Designing a minibinder against HutX

A methionine of the target, sitting between a histidine, an arginine and a leucine, is the landmark of this site on HutX, a heme utilization carrier protein from Arcobacteraceae. Nearby, strands present hydrophobic side chains among lysines, and loops supply more arginines.

Target sequence: MIKEKIKKILELNPDITTLEIAQELNVNEYEVLQNIDESFAKAIDGKYFDEVIEDISKWGKILMIKITPSFVIEIKDIMPTGTYGHGYYNFDSKESSISGHLKVDDIEKIIFVSKNHRGMLSHSVVFYDSKGEHIFKVFVARDENRELLSSQVEMFMQLKNRF

Starting binder, 78 residues: GFEDFFSDFDDDDVLLELFEQPFVEAKKNAPGDKEKLKEVKKYEEELYERMREARKNGESPSQAFFEYMNKLRKLMKQ

The binder lays helix 2 across the strands, while helix 3 reaches the target's M120, R118 and R146. Every structure and outcome here is computed, and none is measured. Each variant is built on, and compared with, the best design so far, called the baseline. Substitutions always refer to the binder.

Variant 1. Per the model, D11→S/P61→F moves binding sharply upward. In the loop before helix 2, D11 forms a salt bridge with the target's K76; serine instead hydrogen-bonds to both K76 and E74, plausibly avoiding an acid beside an acid. In helix 4, proline only grazes target R146, whereas phenylalanine rests against M120, a good partner for an aromatic ring. The binder's F19 and E20 also pick up target H117. Either substitution may be responsible, and both enter the baseline.

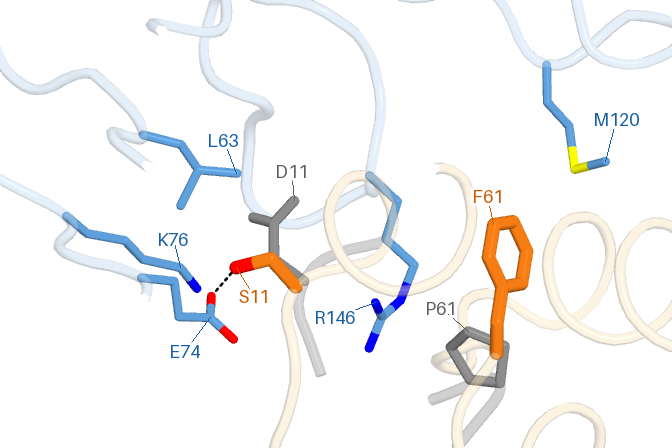
D11→S/P61→F near target L63, E74, K76, M120 and R146, with old side chains gray, new ones orange and target residues blue. Only one of the repeated predictions is pictured each time, with dashes for its possible hydrogen bonds; some don't hold up in repeat predictions, and the text doesn't count them.

Variant 2. D8→W/D13→Q/Q21→V/V24→M is probably a worse binder, by prediction. Tryptophan in helix 1 gives up a salt bridge to target R146 and finds no lasting partner. Q13 adds contact with target L63 and I65, but turns the salt bridge to R142 into a hydrogen bond. V21 slips away from target L19, while M24 extends to target E20. The added surface may not repay two lost charge pairs.

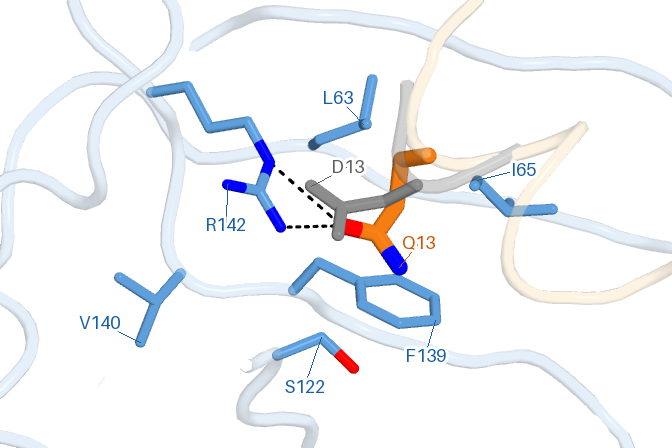
D13→Q with target L63, I65, S122, F139, V140 and R142.

Variant 3. For E44→Q/E45→K/M51→G/F61→V, the predicted call is reduced binding. Q44 replaces a repulsion from target E20 with a hydrogen bond, but K45 forfeits the salt bridge to target R118. Glycine at 51 and valine at 61 both leave target M120 largely uncovered, and glycine also tends to destabilize a helix. Exposing the methionine is a plausible cost, though it is not tested alone.

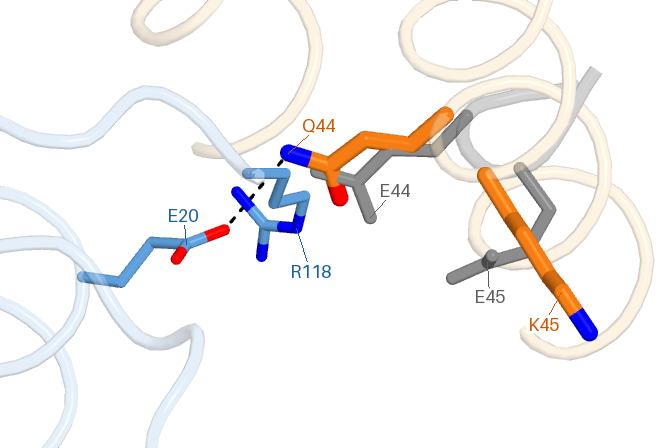
E44→Q/E45→K with target E20 and R118.

Variant 4. What L18→V/E44→D does, in the model, is cut binding severely. Valine still meets target I67 and V72, and D44 exchanges its repulsion from target E20 for a salt bridge with R118. These contacts do not explain the drop. Elsewhere, the binder's F19 leaves target H117 and its E20 loses target K115, so helix 2 may sit differently.

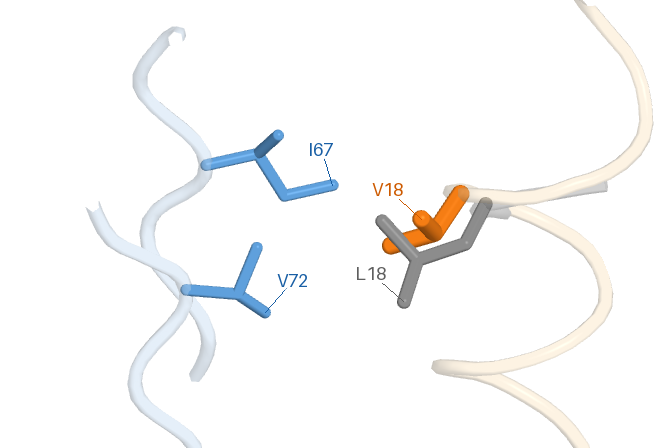
L18→V with target I67 and V72.

Variant 5. The binder with F9→P/L16→E/E44→Q/S60→Y is predicted to fall far short of the baseline. The model cannot place it reliably, so there are no new contacts to read. L16 normally lies against target H117 and M120, where a carboxylate could be costly to bury. Proline may also disturb helix 1.

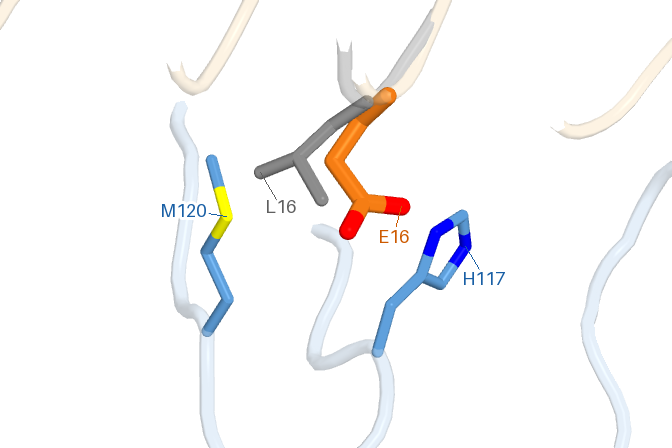
L16→E with target H117 and M120.

Variant 6. With S11→D/S60→Y, modelled binding moves downward. Aspartate restores the salt bridge to target K76 and keeps the backbone hydrogen bond to E74, but loses serine's side-chain bond to that glutamate. Tyrosine, like the serine it replaces, hardly reaches target R146. This fits a preference for a neutral hydroxyl at 11, although the tyrosine clouds the comparison.

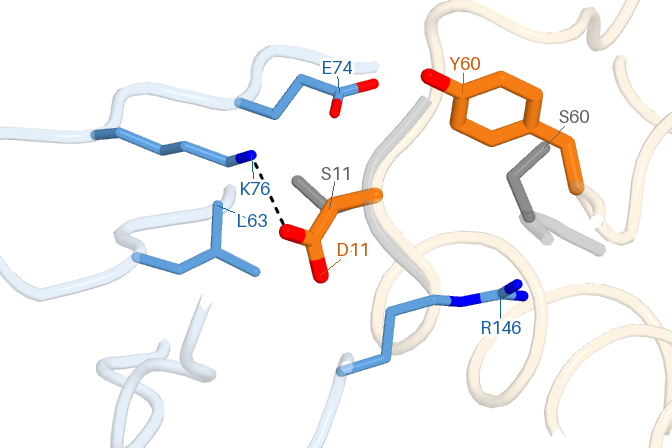
S11→D/S60→Y with target L63, E74, K76 and R146.

Variant 7. V14→L/E17→L/Y48→H/E59→S is probably a much worse binder, and the model finds no dependable way to dock it. In the baseline, V14 touches target E74, E17 pairs with K137, Y48 covers H117, R118 and M120, and the backbone of E59 bonds to R146. With all four altered, the loss cannot be pinned on any one.

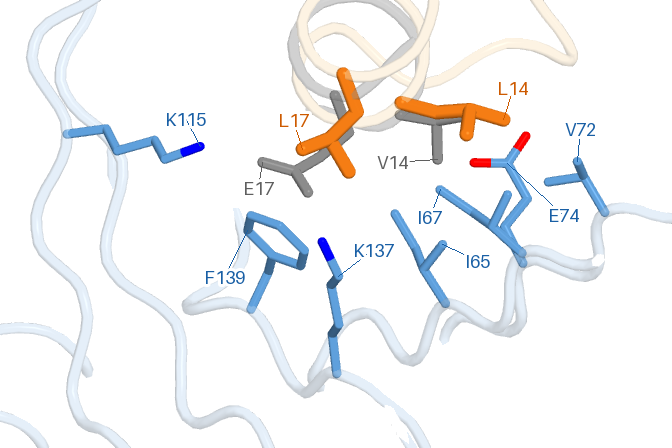
E17→L/V14→L with target I65, I67, V72, E74, K115, K137 and F139.

Variant 8. The prediction for L18→D/R55→K is greatly reduced binding. Aspartate withdraws from target I67 and V72, hydrophobic residues with nothing to offer a charge. In helix 3, lysine keeps arginine's salt bridge to target E147 and adds a hydrogen bond to the R146 backbone. Position 18 is therefore the likelier culprit.

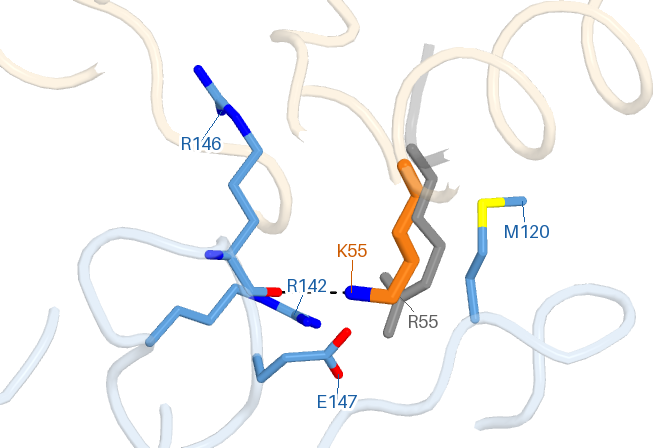
R55→K with target M120, R142, R146 and E147.

Variant 9. E17→M/S60→R sharply lowers computed binding. Methionine spreads over target I65, I67, K137 and F139, but cannot form glutamate's salt bridge with K137. R60 finds no stable partner and adds positive charge near target R146. The pocket at 17 looks greasy, yet its lysine may need an acid more than extra packing.

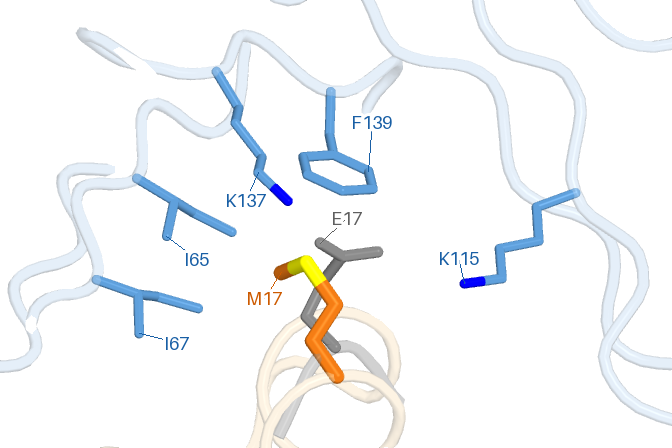
E17→M with target I65, I67, K115, K137 and F139.

Variant 10. A binder carrying S11→A/Q21→D/V24→I/S60→Q is expected to underperform the baseline by a wide margin. Alanine has no hydroxyl and loses hold of target L63, E74 and K76. D21 retreats from target L19, I24 keeps valine's partners, and Q60 gains contact with target R146. The binder's R55 also loses its salt bridge to target E147. The missing polar anchors probably outweigh the added contact.

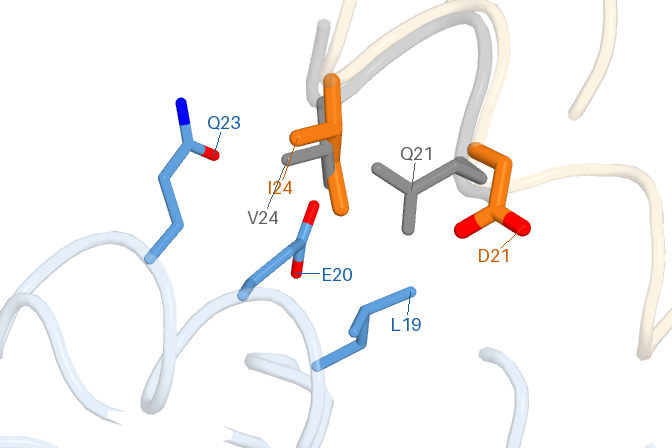
V24→I/Q21→D with target L19, E20 and Q23.

Variant 11. Per the model, D10→N/D12→Y/M51→V/R55→F sends binding steeply downward. N10 removes a repulsion from target E74, and V51 still touches M120. Y12 lies against target M120 and R142, and F55 against R146, but they cost the salt bridges to R146 and E147, respectively. Aromatic rings seem to be poor replacements for charge pairs at these loops.

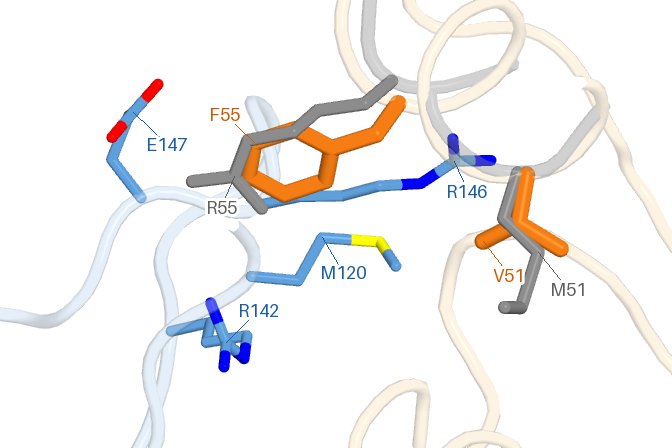
R55→F/M51→V with target M120, R142, R146 and E147.

Variant 12. D10→Q/L18→M/F19→M/E45→V is probably a neutral change in predicted binding. Q10 relieves the repulsion from target E74, and M18 keeps V72 while losing I67. M19 lets go of target H117, and V45 drops the salt bridge to R118. Either those contacts are dispensable or gains elsewhere offset them, such as a new salt bridge from binder E17 to target K115. The baseline stays as it is.

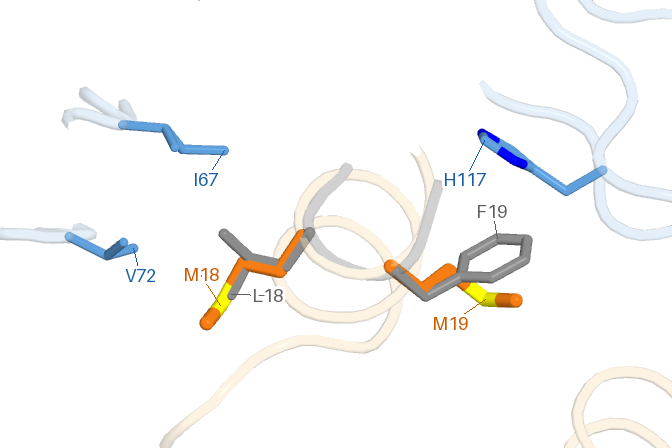
L18→M/F19→M with target I67, V72 and H117.

Variant 13. For E17→L/R55→W, the predicted call is a large loss of binding. Leucine touches target I67 and F139 but leaves K137 without its partner. Tryptophan covers target M120, R142 and R146 but abandons E147. As in variants 9 and 11, hydrophobic contact appears not to compensate for salt bridges.

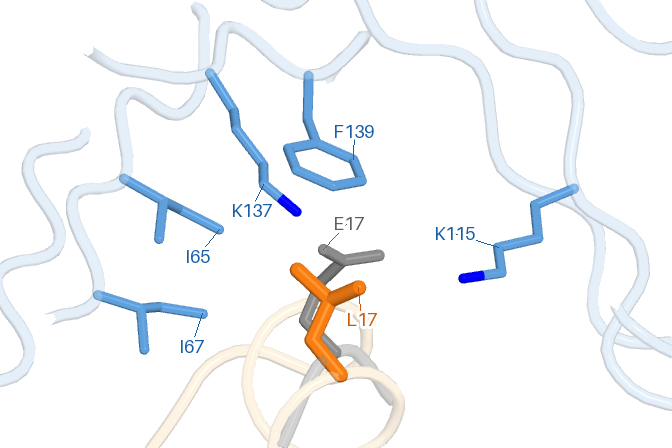
E17→L with target I65, I67, K115, K137 and F139.

Variant 14. What D10→M/V14→L/K28→E/E45→D does, by prediction, is boost binding. Where valine touches only target E74, leucine also reaches I65, I67 and V72, filling out the hydrophobic patch. M10 removes the repulsion from E74, E28 remains peripheral, and D45 preserves the salt bridge to target R118. Target K115 switches partners from binder E20 to E17. L14 is the most visible gain, though it is not isolated, and its presence in variant 7 suggests that it cannot rescue losses elsewhere. All four substitutions join the baseline.

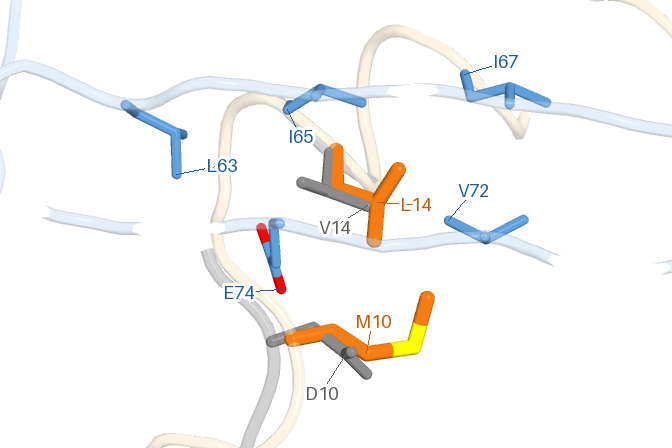
V14→L/D10→M with target L63, I65, I67, V72 and E74.

Variant 15. The binder with S7→T/E17→H/E44→D/E59→D is modelled as far weaker than the baseline, with no trustworthy placement on the target. Three substitutions are chemically mild. The fourth puts histidine in place of the glutamate that now bridges target K115 and K137. That makes it the leading suspect, although D44 also appears in variant 4.

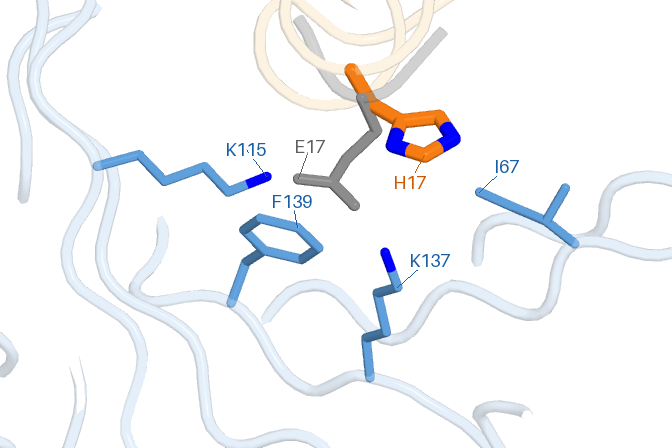
E17→H with target I67, K115, K137 and F139.

The best design overall is variant 14, which carries D10→M/D11→S/V14→L/K28→E/E45→D/P61→F. It is predicted to bind far better than the starting design, with a confidently modelled interface.

Final sequence: GFEDFFSDFMSDDLLLELFEQPFVEAKENAPGDKEKLKEVKKYEDELYERMREARKNGESFSQAFFEYMNKLRKLMKQ

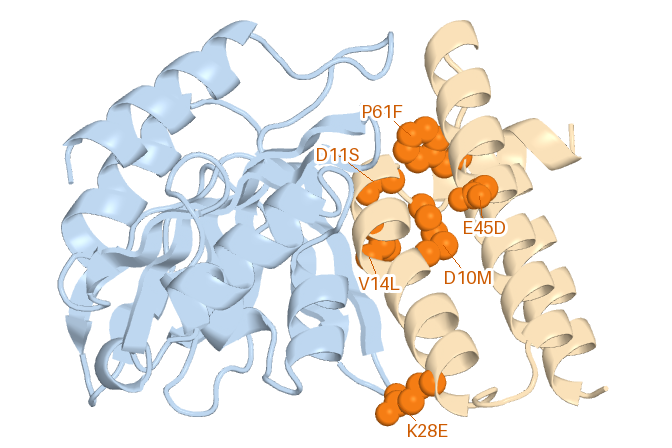
The final complex, with the target pale blue, the binder pale orange and side chains that differ from the start as orange spheres.

The predictions favor a binder that covers two hydrophobic areas while pairing the charges around them. On helix 2, they favor leucine at 14 and a long nonpolar side chain at 18, over target I65, I67 and V72. Around target H117 and M120, the best design uses L16, Y48, M51 and F61. The most consistent signal is glutamate at binder position 17, facing target K115 and K137: every variant that replaces it is predicted to bind far worse, though always with other changes alongside.

At the rim, the predictions favor serine at 11 beside target E74, acids at 12 and 13 for target R146 and R142, and arginine at 55 for target E147. An acid at 45 suits target R118 but seems less essential. They argue against putting charge at 16 or 18, stripping cover from M120, and exchanging the salt bridges at 12, 17 or 55 for hydrophobic bulk. Changes at 44 and 60 appear only in variants with weaker predicted binding, for reasons the contacts leave unclear.